# Designing a minibinder for a Persephonella phage-related protein

The target is a phage-related protein from Persephonella, or possibly one domain of it.

Target sequence: MAEILVLTDDKVYRLYILDSVVKDIDKLKDKRSIKSIKIGIGRLAERIPNKPEQWESIKGCENLFELKIKPYRLACYVKGMDILILHIWRVQKNMSKQKRVDIEKACRIAKEVKDEFEKLVRGI

The binding site consists mostly of loops, with a little helix and strand. A 68-residue minibinder meets it with its second and third helices.

Starting design: MEEEMVRAVEAARSLASTRRLVRRGLEQAMAALAAGEISRRQFERIEWRLPDALDEAKLHLPENDPNQ

The predicted pose of the binder on its target:
């Protein structure tokens, strides 16, 4: 099981991330993409985006949202002021099957980590 | 509720204080929405205005209070 890491707790939202997502980001070869992802995560700590081209709920998965940092998506599980980043994937045009696979994976991961995350949030 | 929250955020003297007030205001708004004390539209205005005030504060406030 992936480990939940605390990213930041001194901004507006408290952010957490799975160590598997950190590893996935580190494997990206494009420095511009890594920088864009880090900037987008940093902005999320200050506010939830209010436009669907930036932030959208994932239907069928409770409390799960997409943070959109083109061409990447980050699945975020939201509980009040606490946000867990639990999956990252790259979106390609005309790849709707792949998008569904990643959404289903994010939902599965969310179910697997929900109890541990909510226990961690209560301890804070 | 909305105007008082915005005024409090705008009166903060550092970014650290501004963030704490924004977080507290959002927590209060979430609780009020869940209790039926404010409408979804009222909550959405708060969710827009408080982070906007923080963005504005970033243009001119120091990170920490001057005497801390």
């Amino acid at each position: 099981m992936a480990e939940i890491l605390v990213l930041t707790d001194d901004k507006v939202y408290r952010l957490y991330i799975l160590d598997s997502v950190v590893k996935d980001i580190d494997k990206l070869k494009d420095k511009r993409s890594i920088k864009s992802i880090k900037i987008g995560i940093g902005r999320l700590a200050e506010r939830i985006p209010n436009k669907p081209e930036q932030w959208e709920s994932i239907k069928g998965c409770e409390n799960l949202f997409e943070l959109k940092i083109k061409p990447y998506r980050l699945a975020c599980y939201v509980k009040g002021m606490d946000i867990l980043i639990l999956h990252i994937w790259r979106v390609q045009k005309n790849m709707s099957k792949q998008k569904r696979v990643d959404i289903e994976k994010a939902c599965r991961i969310a179910k697997e980590v929900k109890d541990e995350f909510e226990k961690l949030v209560r301890g804070i | 509720m909305e105007e008082e929250m915005v005024r409090a955020v705008e009166a903060a003297r550092s970014l650290a204080s501004t963030r704490r007030l924004v977080r507290r205001g959002l927590e209060q708004a979430m609780a009020a929405l869940a209790a039926g004390e404010i409408s979804r539209r009222q909550f959405e205005r708060i969710e827009w205005r408080l982070p906007d005030a923080l963005d504005e504060a970033k243009l001119h406030l120091p990170e920490n209070d001057p005497n801390q």

All structures and binding outcomes here are computed, not measured. Each variant is built on the running best and compared with it, and its changes carry forward only if it does better.

## 1. S17E and E27A

Binder Ser17 has no steady target contact, while binder Glu27 rests against target Met81. Is predicted binding better after S17E and E27A, or not?

Result: Better, yes, and this variant becomes the running best. Glu17 makes no lasting contact, and Ala27 only grazes Met81. The contacts do not explain the gain, and neither change can be credited alone.

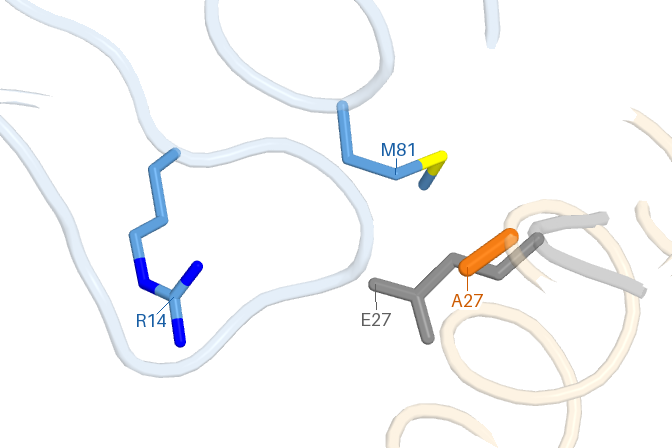
E27A near target Arg14 and Met81, with the old side chain gray, the new one orange and target residues blue. Here and below, any dashes link polar atoms that lie close in one sampled model; the text follows the consensus of the predictions, so the two can differ.

## 2. R23M and P51Y

Binder Arg23 hydrogen-bonds to the backbone of target Lys11 and lies against Val12 and Met81. Binder Pro51 touches target Arg47. Would swapping in R23M and P51Y be an upgrade?

Result: No, a large predicted downgrade, with no reliable binding pose. Methionine cannot donate arginine's side-chain hydrogen bond, which may matter, though the two changes cannot be separated here.

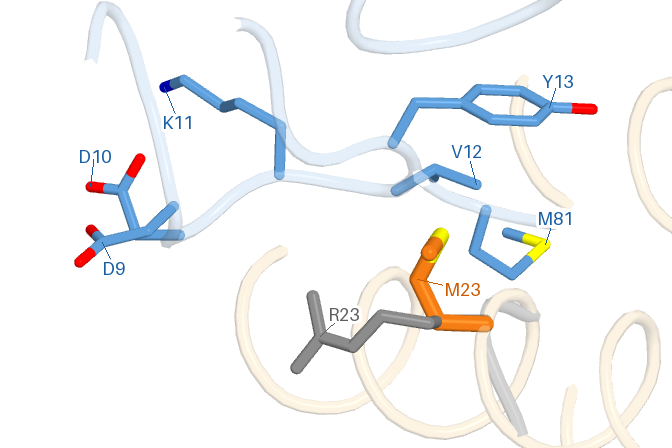
R23M, overlaid on the earlier pose, beside target residues Asp9 to Tyr13 and Met81.

## 3. R19Y and V22R

Binder Arg19 forms a salt bridge with target Glu46 and leans on Lys11 and Val12. Binder Val22 also touches Val12. Are R19Y and V22R affinity-enhancing, affinity-reducing or neutral in the prediction?

Result: Predicted to be strongly affinity-reducing. No convincing pose emerges. Tyrosine lacks the charge to pair with Glu46, and arginine probably suits the nonpolar Val12 poorly.

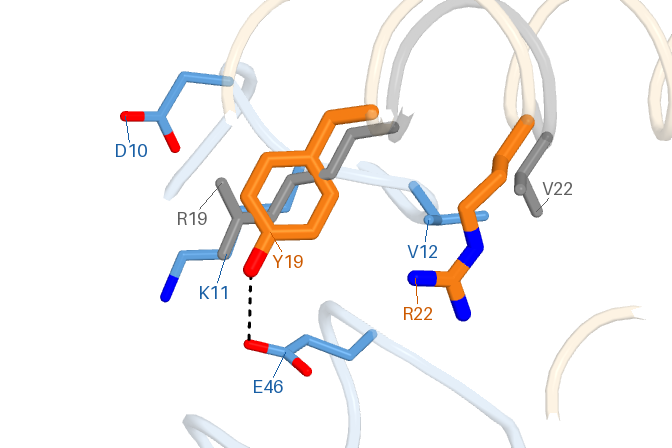
R19Y and V22R with target Asp10, Lys11, Val12 and Glu46.

## 4. D52E and L54M

Binder Asp52 forms a salt bridge with target Arg47, and binder Leu54 sits against target Glu46. Do D52E and L54M strengthen or weaken the modelled complex?

Result: They weaken the modelled complex greatly. Glu52 keeps the salt bridge, while Met54 meets target Val12 instead of Glu46. These longer side chains may disturb the fit, but the contacts hardly explain so large a drop.

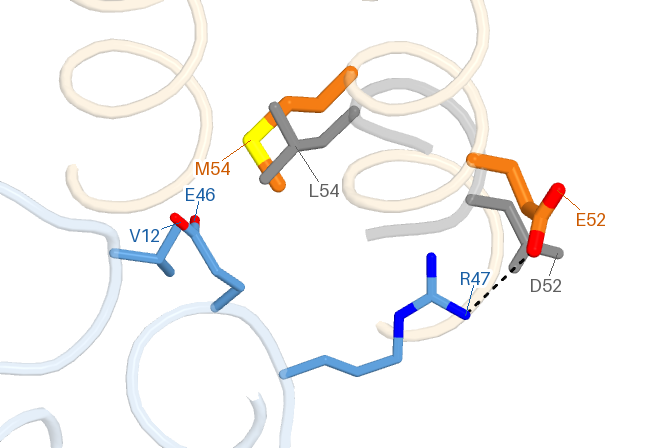
L54M and D52E with target Val12, Glu46 and Arg47.

## 5. R19T, L26E and K58T

Binder Arg19 pairs with target Glu46, which binder Lys58 only brushes, and binder Leu26 nestles against target Met81. In short, what is the expected effect of R19T, L26E and K58T?

Result: They are expected to diminish binding sharply, and the binder's placement becomes uncertain. Threonine cannot replace the salt bridge, and glutamate brings charge to a nonpolar contact. Either could contribute.

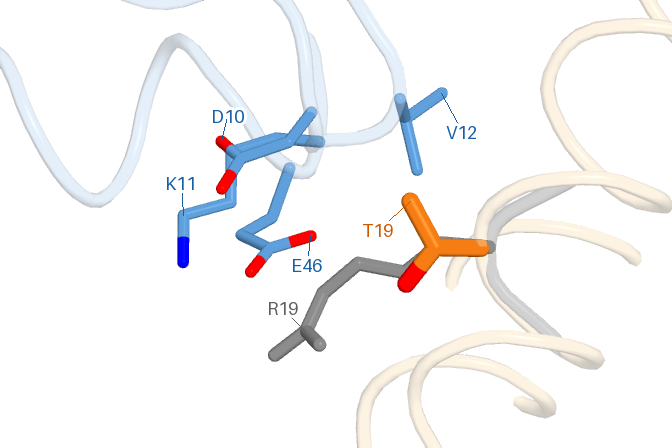
R19T, overlaid on the earlier pose, beside target Asp10, Lys11, Val12 and Glu46.

## 6. R23S, P51S and K58P

Binder Arg23 reaches target Lys11, Val12 and Met81, Pro51 touches target Arg47, and Lys58 skims target Glu46. Is binding preserved, improved or reduced following R23S, P51S and K58P?

Result: Predicted binding is greatly reduced, with no dependable pose. Serine is probably too short to stand in for Arg23, and a new proline may distort the third helix.

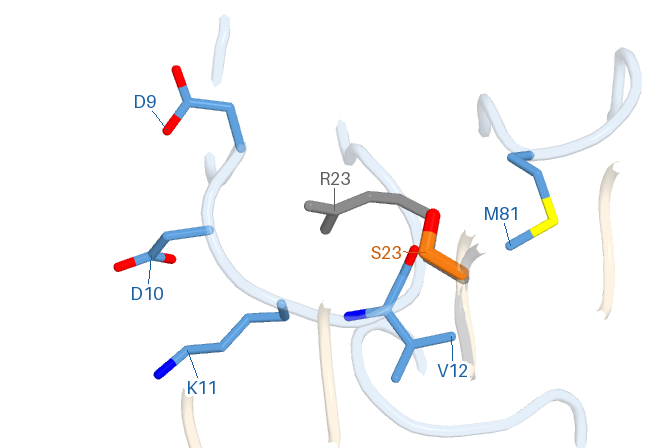
R23S, overlaid on the earlier pose, beside target residues Asp9 to Val12 and Met81.

## 7. A27R, P51F and K58R

Binder Ala27 and Lys58 lightly touch target Met81 and Glu46, respectively, and binder Pro51 rests on target Arg47. Is predicted binding better after A27R, P51F and K58R, or not?

Result: It is predicted to be far worse. Arg27 contacts Met81 and pairs with target Asp82, Arg58 pairs with Glu46, and Phe51 meets target Val12 and Arg47. However, binder Asp52 and Asp55 both lose their salt bridges to Arg47, which may outweigh the additions.

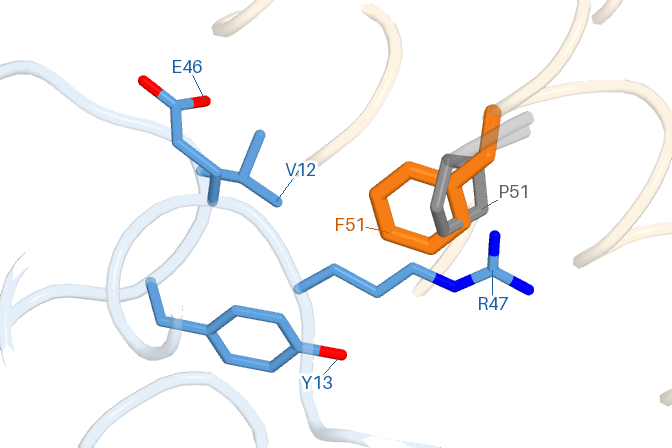
P51F with target Val12, Tyr13, Glu46 and Arg47.

## 8. V22I, R23I and W48E

Binder Val22 and Arg23 touch target Val12, with Arg23 also engaging Lys11 and Met81. Binder Trp48 makes a backbone hydrogen bond with target Arg47. Would V22I, R23I and W48E be an upgrade?

Result: No, a steep predicted downgrade. Both isoleucines touch Val12, but Ile23 loses the other contacts, and Glu48 only grazes target Arg47 and Asn50. Binder Lys58 gains a salt bridge to target Glu46 as binder Arg19 stops packing there. The lost hydrogen bonds are a plausible cause.

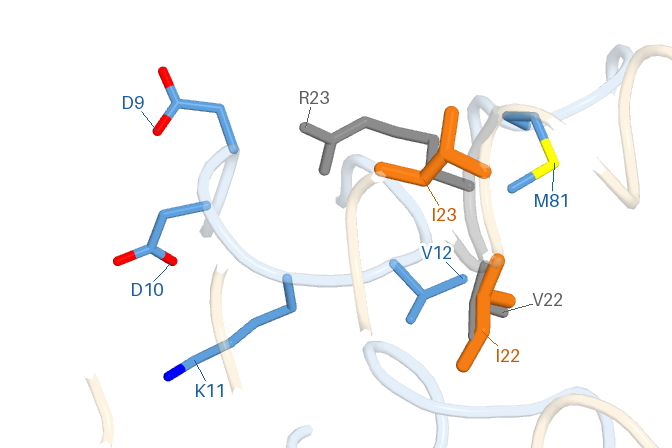
R23I and V22I with target residues Asp9 to Val12 and Met81.

## 9. R24L, P51R and D52E

Binder Arg24 has no lasting target contact, Pro51 touches target Arg47, and Asp52 pairs with that same arginine. Are R24L, P51R and D52E affinity-enhancing, affinity-reducing or neutral?

Result: Predicted to be strongly affinity-reducing, with no trustworthy pose. Repulsion between the new Arg51 and target Arg47 is one possible reason.

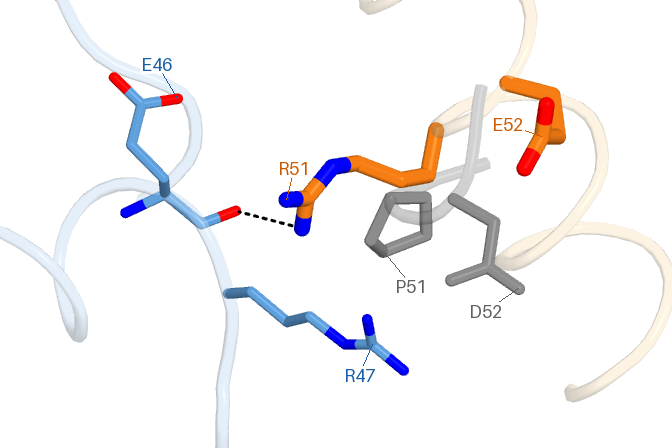
P51R and D52E with target Glu46 and Arg47.

## 10. R19K and M30W

Binder Arg19 touches target Lys11 and Val12 and pairs with Glu46. Binder Met30 covers target Gly80 and Met81. Do R19K and M30W strengthen or weaken the complex?

Result: They weaken the modelled complex greatly. Trp30 extends its contacts to target Val78, and binder Glu47 gains hydrogen bonds to target Tyr13 and Ile48. But Lys19 merely brushes target Asp10, and binder Arg23 leaves Met81. Positive charge alone may be insufficient at position 19, or the bulky tryptophan may shift the binder.

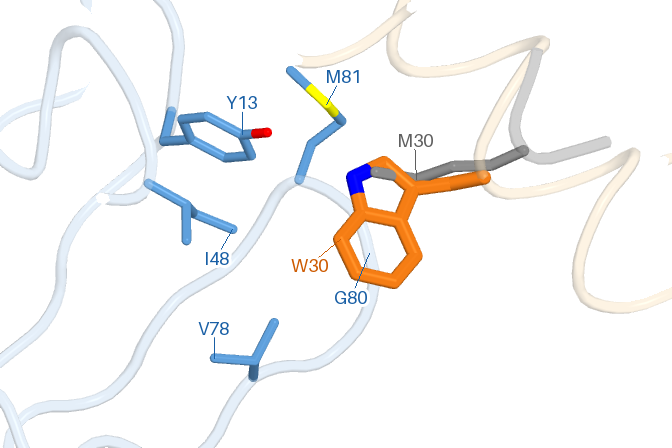
M30W with target Tyr13, Ile48, Val78, Gly80 and Met81.

## 11. A34E, E47Q and P51Y

Binder Ala34 and Glu47 have no steady target contacts, while Pro51 rests on target Arg47. What is the expected effect of A34E, E47Q and P51Y?

Result: They are expected to enhance binding, and this variant becomes the running best. Tyr51 lies against target Tyr13 and Arg47 and hydrogen-bonds to Tyr13 and the backbone of target Ile48. Gln47 grazes Tyr13 and Ile48, Glu34 makes no lasting contact, and binder Asp52 loses its salt bridge.

Tyrosine's combination of ring and hydroxyl is the likeliest benefit, although no variant isolates it. Variant 2 also contains P51Y, so its setback may stem from losing Arg23.

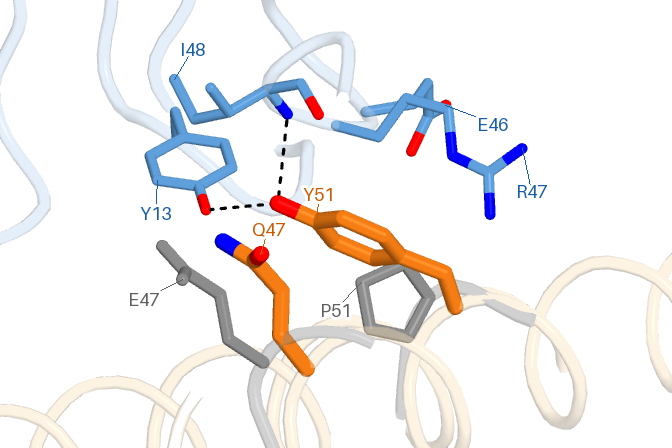
P51Y and E47Q with target Tyr13, Glu46, Arg47 and Ile48.

## 12. Y51D and D52Y

Binder Tyr51 engages target Tyr13, Arg47 and Ile48, while binder Asp52 now has no steady partner. Is binding preserved, improved or reduced following Y51D and D52Y?

Result: Predicted binding is greatly reduced. Asp51 touches Arg47 and shares a backbone hydrogen bond with it, but misses Tyr13 and Ile48. Tyr52 finds no lasting contact, suggesting that the ring is useful at position 51 specifically.

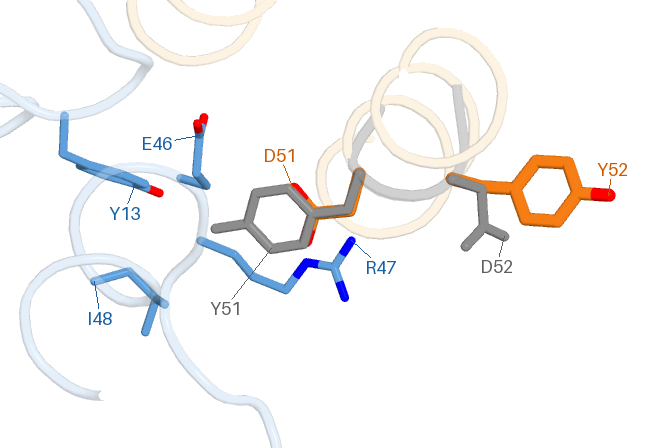
Y51D and D52Y with target Tyr13, Glu46, Arg47 and Ile48.

## 13. W48R and D55F

Binder Trp48 now leans on target Asn50, and binder Asp55 forms a salt bridge with target Arg47. Is predicted binding better after W48R and D55F, or not?

Result: No, predicted binding is worse. Neither new residue holds a target contact, though binder Lys58 settles against target Glu46. Losing the remaining salt bridge to Arg47 is a likely cost.

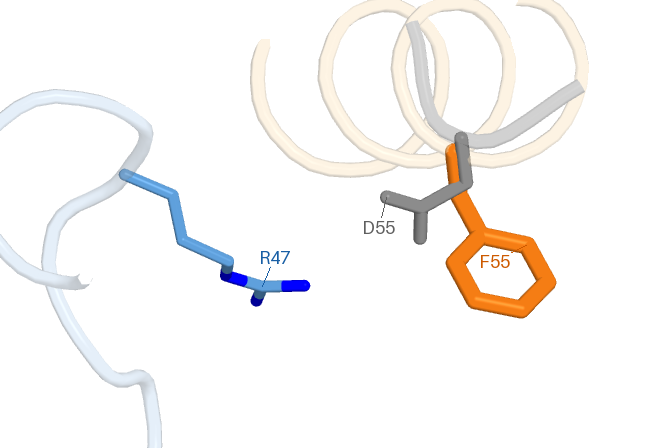
D55F with target Arg47.

## 14. W48R and K58F

Binder Trp48 touches target Asn50, and binder Lys58 skims target Glu46. Would swapping in W48R and K58F be an upgrade?

Result: No, more of a wash in the prediction, so the running best stays. Arg48 has no steady contact, Phe58 rests on Glu46, and binder Tyr51 stops packing against target Tyr13. Since W48R is tolerated here, D55F probably explains the previous drop, unless Phe58 is compensating.

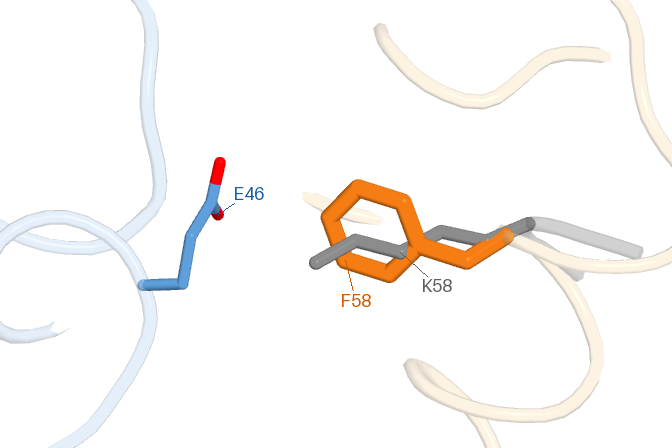
K58F with target Glu46.

## 15. Q28E, L61K and N64S

Binder Gln28, in the second helix, and Leu61 and Asn64, in a loop, have no steady target contacts. Are Q28E, L61K and N64S affinity-enhancing, affinity-reducing or neutral?

Result: Predicted to be about affinity-neutral, so they are not kept. Binder Lys58 moves against target Glu46, but none of the new residues engages the target, which probably explains why little changes.

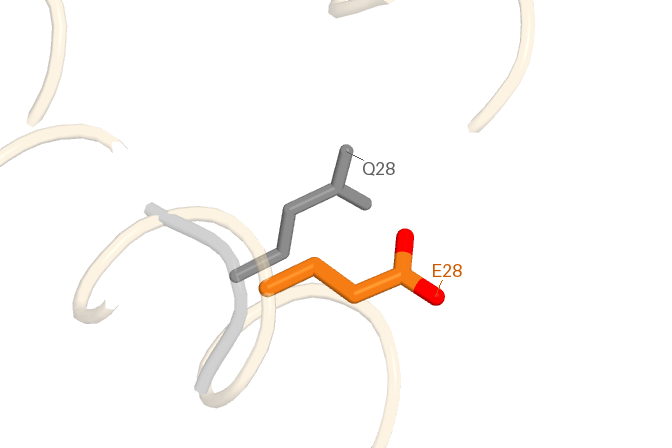
Q28E, with no target residue near enough to be drawn.

## 16. R23D and Y51R

Binder Arg23 now hydrogen-bonds to the backbones of target Lys11 and Val12 and touches Met81. Binder Tyr51 engages target Tyr13, Arg47 and Ile48. Do R23D and Y51R strengthen or weaken the complex?

Result: They weaken the modelled complex greatly, leaving no reliable pose. Aspartate lacks arginine's reach and hydrogen-bond donors, while Arg51 may repel target Arg47. Both could contribute.

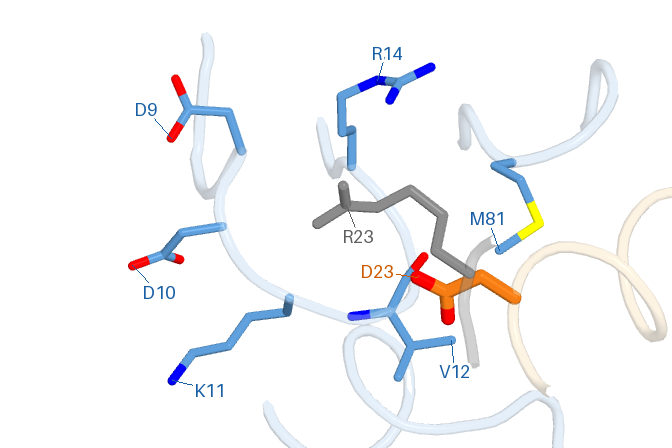
R23D with target residues Asp9 to Val12, Arg14 and Met81.

## What the predictions favor

The best design overall is variant 11, which carries S17E, E27A, A34E, E47Q and P51Y. It is predicted to bind better than the start, with a confidently modelled interface.

Final design: MEEEMVRAVEAARSLAETRRLVRRGLAQAMAALEAGEISRRQFERIQWRLYDALDEAKLHLPENDPNQ

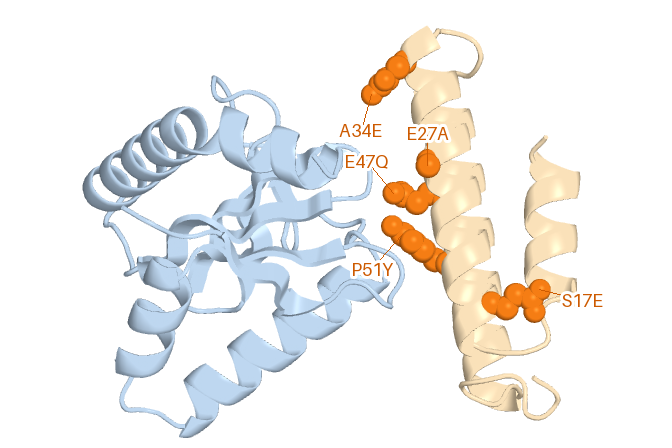
The whole final complex, with the target pale blue, the binder pale orange and side chains that differ from the start as orange spheres.

On the binder's second helix, the predictions favor arginine at 19, to pair with target Glu46, and at 23, to hydrogen-bond with the backbone of target Lys11 and Val12. Every variant replacing either fares far worse, though always with other changes present. Nonpolar side chains complete this face, with Val22 against target Val12, Leu26 against Tyr13 and Met81, and Met30 against Gly80 and Met81.

On the third helix, they favor tyrosine at 51 to reach target Tyr13, Arg47 and Ile48, leucine at 54 against target Glu46, and aspartate at 55 to pair with Arg47. Binder positions 48 and 58 look more flexible, as does the salt bridge from binder Asp52.

The predictions argue against placing charge in the nonpolar contacts at binder positions 22 and 26, putting arginine at 51, or leaving target Arg47 without an acidic partner. Extra contacts elsewhere appear to be a poor trade for disturbing this core.